The target is the phage virion morphogenesis protein from Magnetococcales.

Target sequence: MTETIEIKIDDQEAATYLQKLRDATFNLLPTMEKLAGAMKEAVERNFAAGGRPEWHPLSRAYLKQKKAMGFGDKILIRTGKLSSSITESFGRDYAQVGTNLEYAAIHQFGGDITIPPHRREVYFHLDRRSGEVGTKFVKKAKSNFAQEVNHPGGRITMPARPYLQLAVSDLETIRSIIQQAITNPS

Starting minibinder sequence: MSEEERRREEERRRREERHRNFMKLIAEAISILKYMLKKGITREQLKEFITYFITEMGLLALIQPVPREELFDYLDEFSEEVLAELRQ

A model of the two together, with the target as the first chain:
């Protein structure tokens, strides 16, 4: 007769361990601070990497098209402002990260932006001899000629660039923080 | 439909979704525990199992914010089911 060696687990010991870990889940304010920081860092990594997984890249042609519609520079400026506006908060039973910028939702989920027809100034260098305007736009300070143009407006589809998102590596970091807190309560 | 009614309906839908997700996690954990018990496990393996799944419930609670009392109910349910399996 072959006998197996069985390590018997006392169900009272398991009950005590379950209770210990349960109780640890509600004494977590310092842990919530760490979790909020880890979540903010994850969002910052999304911006730094251009998405995880990578967002649809802004091609040179796409940026040129959007710049011609008056939005190219605004997209980059709004992304920078959005990235710098991410704040974390935490309390006894929550950790969260977010932003109050009015255009945050369109970056997260995508959508359409309507640009009404409008007027703008463009700046050139005028050739004094020929009276011809150069084909190159110049900065206002370097120009000797300004022309007002009518922009017809249009519709811009903004692809989603989800920044409030956790990658697998972020989840592993967060999981480790939670596990340390419940196994090593203060 | 008033805004208050819309708000209450959305809250009910979120609560139902949380409940499904936590109960699914518990069911998956117990299915694994049953398999581990059939294979024979050590004390340390049982503690690792318990730690892993309470950690996963904590992660789920962070992703889908849950009232503290509701989280305790799920932890208690997990604990009761684990103990029931050990006592068979």
């Amino acid at each position: 007769m072959t006998e197996t060696i069985e390590i018997k687990i006392d169900d009272q010991e398991a009950a005590t361990y379950l209770q210990k870990l349960r109780d640890a889940t509600f004494n977590l304010l310092p842990t919530m601070e760490k979790l909020a920081g880890a979540m903010k860092e994850a969002v910052e990594r999304n911006f730094a990497a251009g998405g995880r997984p990578e967002w649809h890249p802004l091609s040179r042609a796409y940026l040129k098209q959007k710049k011609a519609m008056g939005f190219g520079d605004k997209i980059l400026i709004r992304t920078g402002k959005l990235s710098s506006s991410i704040t974390e908060s935490f309390g006894r039973d929550y950790a969260q990260v977010g932003t109050n910028l009015e255009y945050a939702a369109i970056h997260q989920f995508g959508g359409d932006i309507t640009i009404p027809p409008h007027r703008r100034e463009v700046y050139f260098h005028l050739d004094r001899r020929s009276g011809e305007v150069g084909t190159k736009f110049v900065k206002k300070a370097k120009s000797n000629f300004a022309q007002e143009v009518n922009h017809p407006g249009g519709r811009i589809t903004m692809p989603a660039r989800p920044y409030l998102q956790l990658a697998v590596s972020d989840l592993e970091t967060i999981r480790s923080i939670i596990q340390q807190a419940i196994t090593n309560p203060s | 439909m008033s805004e208050e009614e819309r708000r209450r309906e959305e809250e009910r839908r979120r609560r139902e979704e949380r409940h499904r997700n936590f109960m699914k996690l518990i069911a998956e954990a117990i299915s694994i525990l049953k398999y581990m018990l059939k294979k024979g496990i050590t004390r340390e393996q049982l503690k690792e199992f318990i730690t892993y799944f309470i950690t996963e419930m904590g992660l789920l609670a962070l992703i889908q914010p849950v009232p503290r009392e509701e989280l305790f109910d799920y932890l208690d349910e997990f604990s009761e089911e684990v103990l029931a399996e050990l006592r068979q």

All structures and binding effects here are computed predictions, not measurements.

## Serine 79 to proline

The first variant changes serine 79 to proline in binder helix 3, where the serine rests against target Leu18. The thing to know about this replacement is that it is predicted to weaken the interaction greatly.

The variant has no reliable modelled position on the target. Proline lacks the backbone NH that a helix uses for hydrogen bonding, so it probably distorts helix 3. The starting design remains the current lead.

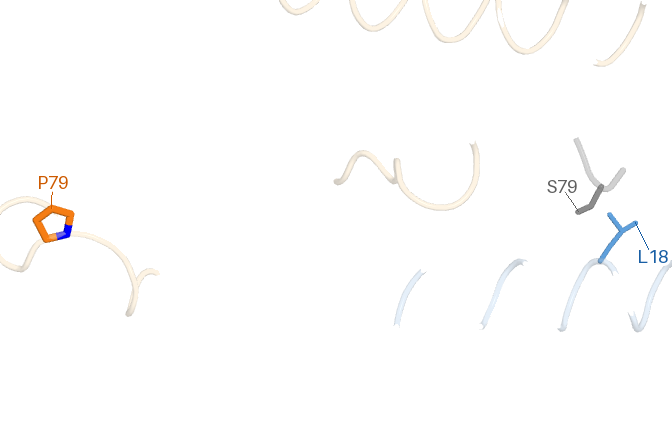
Serine 79 to proline near target Leu18, overlaid on the earlier pose, with the old side chain gray, the new one orange and target residues blue. Dashes in these pictures mark polar contacts in a single prediction; the text counts only contacts that most of the models share.

## Arginine 43 to leucine

In binder helix 2, Arg43 lies against target Glu13 and forms a salt bridge with it. Engineered into the current lead, arginine 43 to leucine tightens predicted binding.

Leu43 still touches Glu13 but cannot form the salt bridge, and binder Lys47 loses its own bridge to that residue. Binder Leu86 gains contact with target Asp11. Exposed charge pairs often contribute little net energy, so nonpolar packing may be worth more here. This variant becomes the current lead.

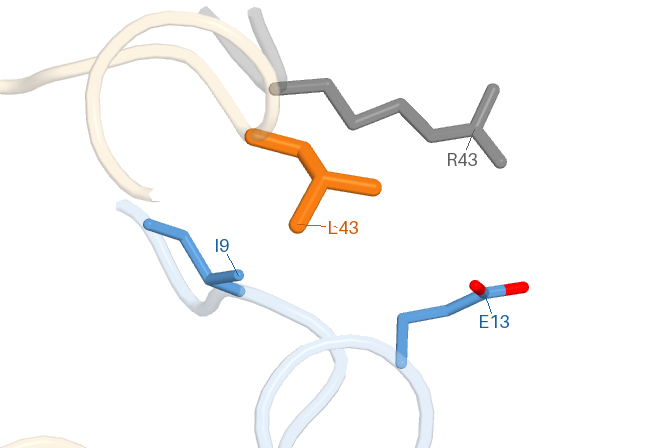
Arginine 43 to leucine, with target Ile9 and Glu13.

## Positions 50, 54 and 68

This variant combines isoleucine 50 to tyrosine, isoleucine 54 to tyrosine and arginine 68 to tryptophan. In binder helix 2, Ile50 contacts target Tyr17 and Leu18, and Ile54 contacts target Leu21 and Ile182. Arg68, in helix 3, hydrogen bonds to the backbone of target Phe26 and lies against target Asp93 and the like-charged Arg92. When the three are examined together, predicted binding is sharply diminished.

No dependable complex emerges. Three new aromatic rings may be too much to accommodate at once, but no single replacement can be blamed. None is kept.

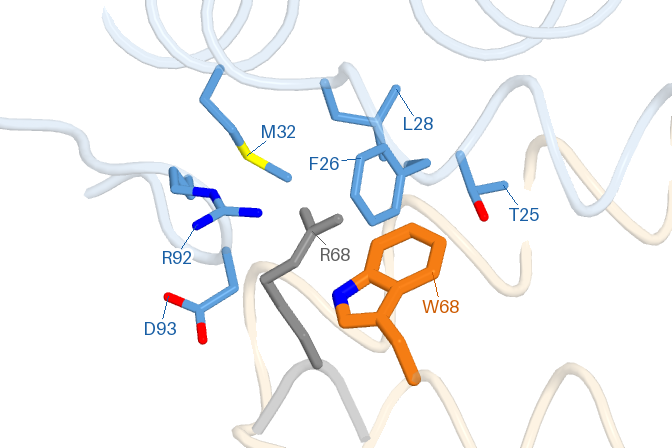
Arginine 68 to tryptophan, overlaid on the earlier pose, with target residues including Phe26, Arg92 and Asp93.

## Valine 66 to alanine

Val66 sits in a binder loop and only grazes target Asp93. Predicted affinity for valine 66 to alanine is essentially unaltered.

Alanine makes the same marginal contact, which suggests that the valine's extra methyl groups add little. The current lead keeps Val66.

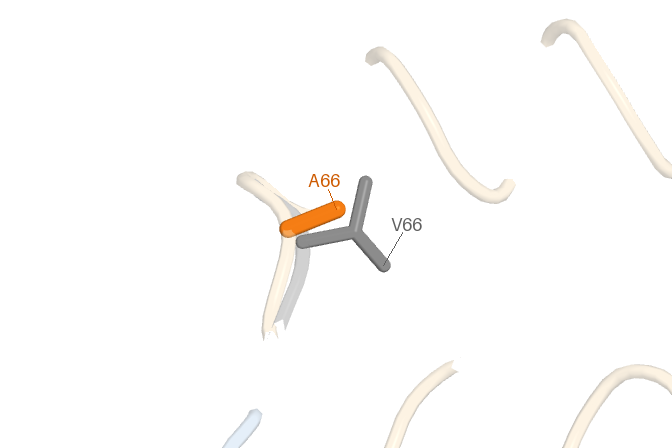
Valine 66 to alanine, with the old binder overlaid on the new pose and no target residue near enough to draw.

## Leucine 59 to isoleucine

Leu59, in binder helix 2, leans on target Arg175. The thing to know about leucine 59 to isoleucine is that it weakens the modelled interaction.

Ile59 keeps that contact, and binder Leu62 gains one with target Ile174, so the contacts do not explain the loss. Isoleucine branches nearer the backbone and may fit this helical site less comfortably. Leu59 stays.

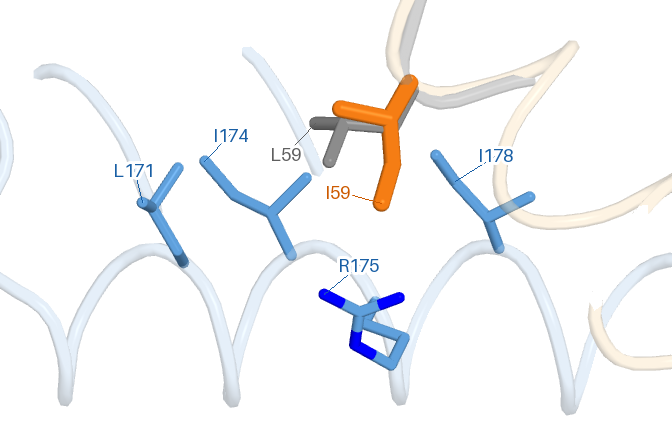
Leucine 59 to isoleucine, with target Leu171, Ile174, Arg175 and Ile178.

## Positions 43, 50 and 72

The replacements are leucine 43 to arginine, isoleucine 50 to leucine and phenylalanine 72 to tyrosine. In the current lead, Leu43 touches target Glu13, Ile50 touches target Tyr17 and Leu18, and Phe72 in helix 3 covers target Arg22, Thr25 and Phe26. Built into the current lead, the set loosens predicted binding considerably.

Binder Arg43 and Lys47 regain their salt bridges to target Glu13, Leu50 keeps the same partners, and Leu59 picks up target Ile174. Tyr72 no longer reaches target Thr25. Undoing the earlier gain at position 43 probably accounts for some of the loss, though the three effects cannot be separated. The current lead is unchanged.

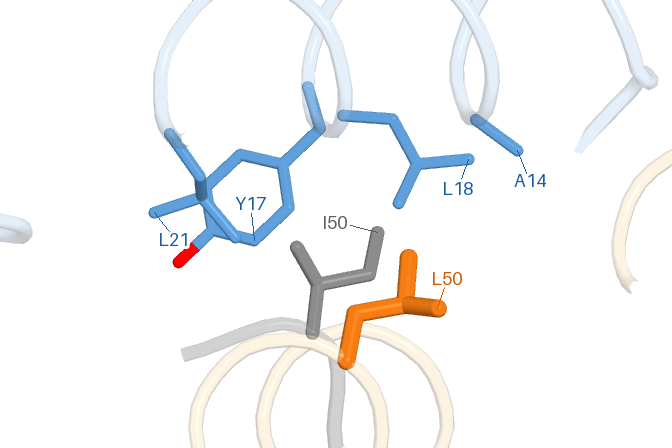
Isoleucine 50 to leucine, with target Ala14, Tyr17, Leu18 and Leu21.

## Threonine 51 to tryptophan

Here threonine 51 to tryptophan is examined. The threonine, in binder helix 2, hydrogen bonds to target Tyr17 and touches target Gln179. Predicted binding is greatly diminished by the replacement.

The binder can no longer be placed with confidence. Tryptophan removes the hydroxyl and adds a large ring system, so it likely both breaks the hydrogen bond and crowds the site. Thr51 is retained.

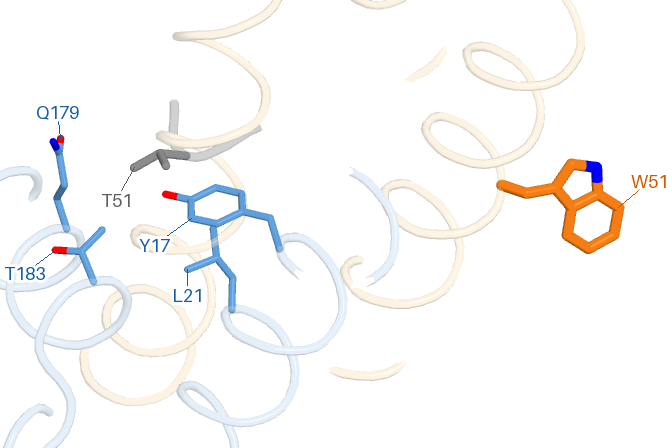
Threonine 51 to tryptophan, overlaid on the earlier pose, with target Tyr17, Leu21, Gln179 and Thr183.

## Tyrosine 55, histidine 68 and glutamine 76

This variant changes threonine 55 to tyrosine, arginine 68 to histidine and aspartate 76 to glutamine. Thr55, in binder helix 2, nestles against target Arg175, Ile178 and Gln179. In helix 3, Arg68 bonds to the target's Phe26 backbone and Asp76 forms a salt bridge with target Arg22. Predicted affinity for the combination is severely compromised.

The modelled placement is too uncertain to show new contacts. Crowding at position 55 and loss of the polar links from helix 3 are both plausible causes. The variant is dropped.

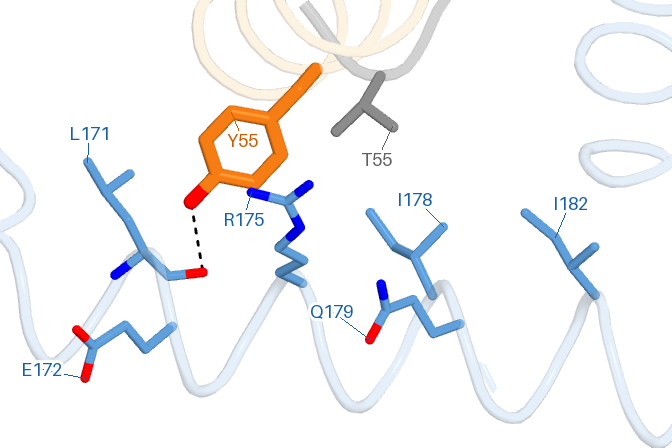
Threonine 55 to tyrosine, with target residues including Arg175, Ile178 and Gln179.

## Phenylalanine 72 to glutamate

The ring of binder Phe72 lies across target Arg22, Thr25 and Phe26. The thing to know about phenylalanine 72 to glutamate is that it is expected to weaken the interaction.

Glu72 keeps only the Phe26 contact and forms no salt bridge with target Arg22. Binder Arg68 also loses its hydrogen bond to the Phe26 backbone. Despite the nearby positive charge, this patch seems to prefer a nonpolar partner. The current lead keeps Phe72.

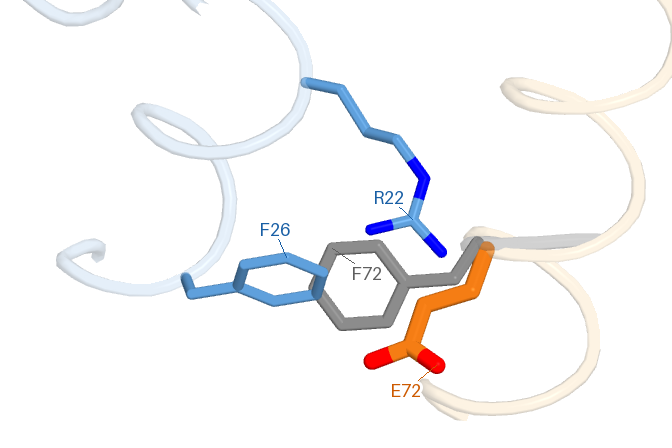
Phenylalanine 72 to glutamate near target Arg22 and Phe26, with the old binder overlaid on the new pose.

## Methionine 36 to phenylalanine

Met36, in binder helix 1, has no consistent contact with the target. Introduced into the current lead, methionine 36 to phenylalanine loosens computed binding.

Phe36 makes no lasting contact either, so the interface offers no explanation. A rigid ring might disturb packing among the binder's own helices. Met36 stays.

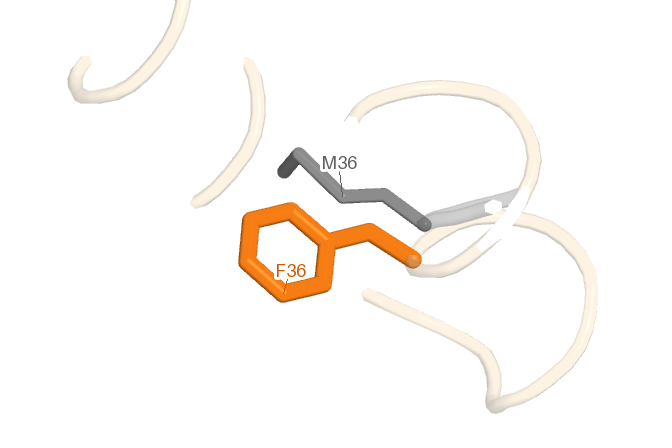
Methionine 36 to phenylalanine, with no target residue near enough to draw.

## Leucine 62 to tyrosine

Here leucine 62 to tyrosine is examined. The leucine, in binder helix 2, meets a nonpolar patch formed by target Leu35, Met39 and Ala95. Modelled binding is strongly diminished by the change.

Tyr62 keeps target Leu35 and Ala95 but trades Met39 for Ile174. Its flat ring and polar hydroxyl probably suit this patch less well than an aliphatic side chain does. Leu62 is retained.

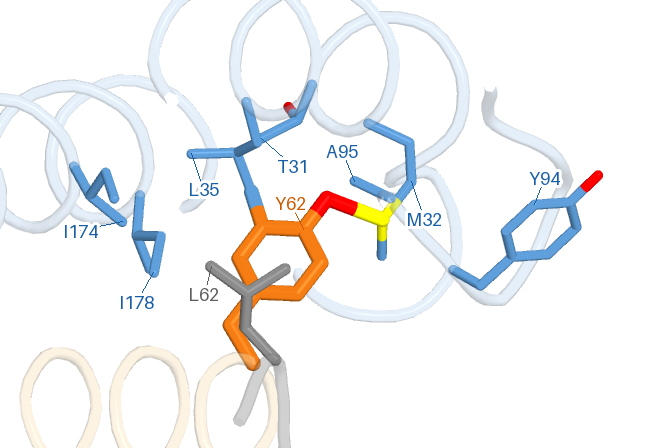
Leucine 62 to tyrosine, with target residues including Met32, Leu35, Ala95 and Ile174.

## Positions 43, 47 and 88

The replacements are leucine 43 to isoleucine, lysine 47 to tyrosine and glutamine 88 to histidine. In binder helix 2, Leu43 touches target Glu13 and Lys47 lies along target Tyr17, while Gln88, at the binder's C terminus, has no regular partner. Expected affinity for this set is heavily compromised.

No well-defined binding arrangement is found. The two helix 2 replacements are the likelier causes because they face the target, but neither is tested alone. The current lead stands.

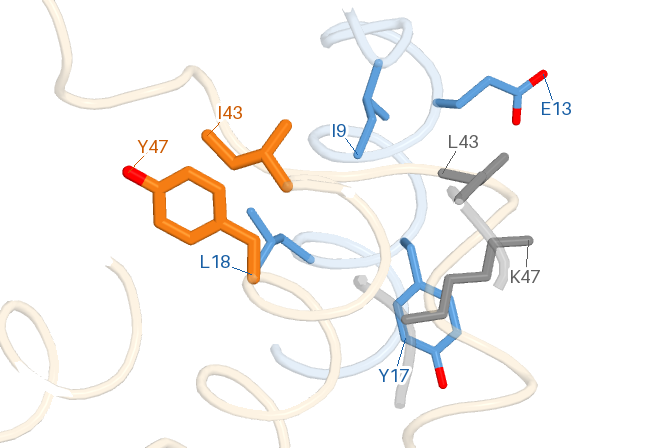
Lysine 47 to tyrosine and leucine 43 to isoleucine, overlaid on the earlier pose, with target Ile9, Glu13, Tyr17 and Leu18.

## Isoleucine 55, phenylalanine 68 and glutamine 76

This variant changes threonine 55 to isoleucine, arginine 68 to phenylalanine and aspartate 76 to glutamine. Binder Thr55 contacts target Arg175, Ile178 and Gln179, Arg68 bonds to the target's Phe26 backbone, and Asp76 pairs with target Arg22. The thing to know about this trio is that it greatly weakens the predicted interaction.

Ile55 keeps the threonine's partners. Phe68 touches target Leu28, Arg92 and Asp93 without the backbone bond, and Gln76 makes a hydrogen bond to target Arg22 in place of the salt bridge. Binder Thr51 also loses target Gln179, and binder Leu62 loses target Ala95. Both variants that replace Thr55, Arg68 and Asp76 fare poorly, suggesting that at least one of these polar residues matters. All three stay.

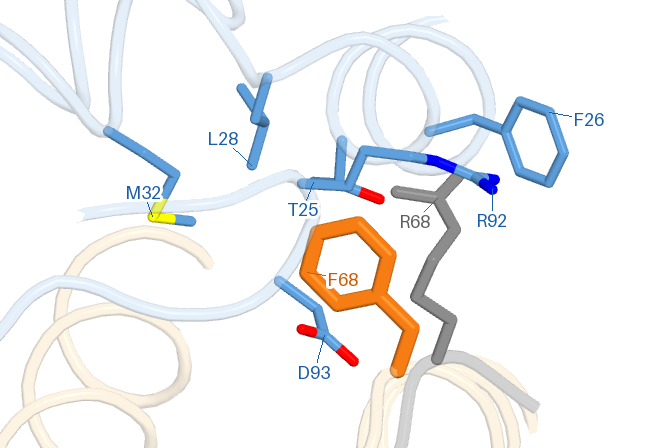
Arginine 68 to phenylalanine, with target residues including Phe26, Leu28, Arg92 and Asp93.

## Positions 54, 58 and 72

This variant combines isoleucine 54 to tryptophan, glycine 58 to isoleucine and phenylalanine 72 to isoleucine. In binder helix 2, Ile54 contacts target Leu21 and Ile182, and Gly58 scarcely reaches target Ile178. Phe72 covers target Arg22, Thr25 and Phe26. Engineered into the current lead, the three replacements tighten predicted binding.

The binder shifts on the target. Trp54 keeps the old partners, adds target Leu18 and Arg22, and hydrogen bonds to target Thr25. Ile58 meets target Leu28 and Ile178, while Ile72 retains the phenylalanine's contacts. Binder Leu62 moves from target Met39 and Ala95 to Met32, and binder Arg68 transfers its backbone hydrogen bond from target Phe26 to Thr25.

The larger side chains at 54 and 58 probably fill spare room, perhaps helped by the smaller one at 72. All three are carried forward in the new current lead.

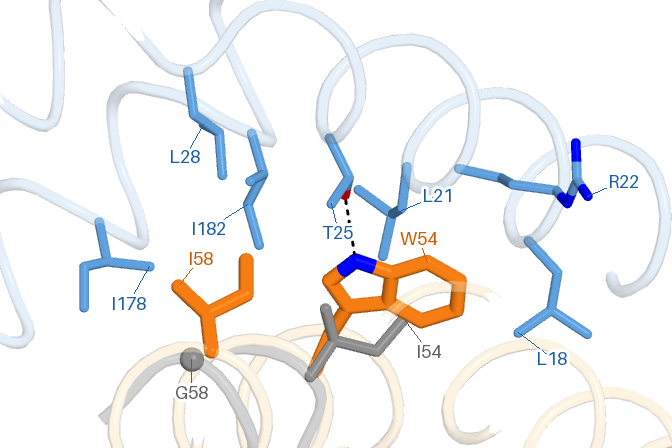
Isoleucine 54 to tryptophan and glycine 58 to isoleucine near target Leu18, Leu21, Arg22, Thr25, Leu28, Ile178 and Ile182, with the old binder overlaid on the new pose.

## Isoleucine 58 to alanine

Here isoleucine 58 to alanine is examined, shortening the binder side chain that spans target Leu28 and Ile178. Predicted binding is diminished by it.

Ala58 reaches only Ile178, and the binder shifts again. Its Leu62 leaves target Met32 for Ala95. Its Arg68 regains the bond to the target's Phe26 backbone, but loses packing against target Leu28 and Asp93 and sits near the positive charge of target Arg92. This single replacement suggests that bulk at position 58 helps hold the favored pose. Ile58 is kept.

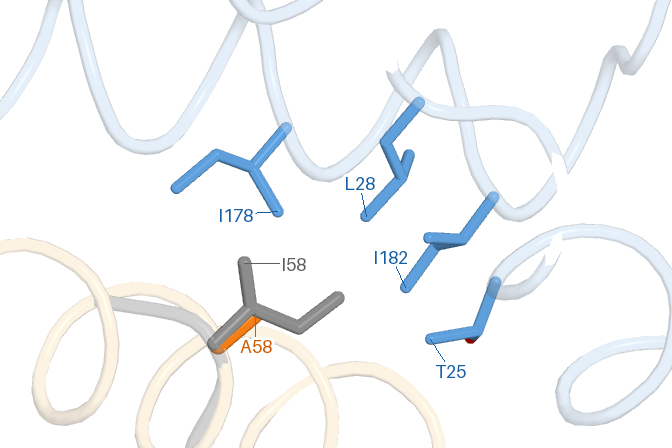
Isoleucine 58 to alanine, with target Thr25, Leu28, Ile178 and Ile182.

## The final design and the target's preferences

The best design overall carries arginine 43 to leucine, isoleucine 54 to tryptophan, glycine 58 to isoleucine and phenylalanine 72 to isoleucine. It is predicted to bind far better than the starting design, and its interface is modelled with confidence.

Final sequence: MSEEERRREEERRRREERHRNFMKLIAEAISILKYMLKKGITLEQLKEFITYFWTEMILLALIQPVPREELIDYLDEFSEEVLAELRQ

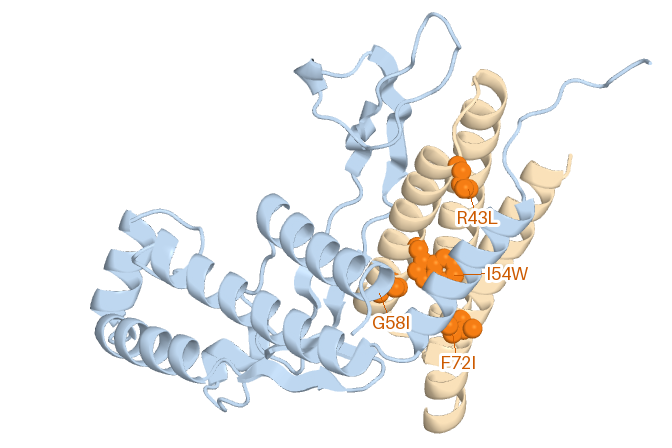
The whole final complex, with the target pale blue, the binder pale orange and the side chains that differ from the start as orange spheres.

The predictions favor a largely nonpolar face on binder helices 2 and 3, laid against the target's helices. At its center are Trp54, reaching target Leu18, Leu21 and Ile182, and a bulky aliphatic residue at 58, reaching target Leu28 and Ile178. Leucine is favored at binder positions 43, 59 and 62, and a nonpolar side chain at 72. Support for Trp54 and Ile72 comes only from their combination with Ile58.

Around that core, the models favor keeping a small hydrogen-bonding residue at binder position 51 for target Tyr17. They also favor keeping binder Thr55, Arg68 and Asp76 as a group. In the final complex, Arg68 bonds to the target backbone and pairs with target Asp93, while Asp76 pairs with target Arg22.

The final model also shows contacts with the target's strands and loops, including binder Tyr35 with target Phe145, binder Met36 with target Phe124, and binder Tyr52 with target Arg120, Val122 and Phe137. No variant establishes how much this surface contributes.

In the binder, the predictions argue against proline at 79, tryptophan at 51, tyrosine at 62, glutamate at 72, phenylalanine at 36, isoleucine at 59 and trimming position 58 to alanine. Added bulk appears to pay where it fills nonpolar space, and is best avoided where it displaces a well-placed hydrogen bond.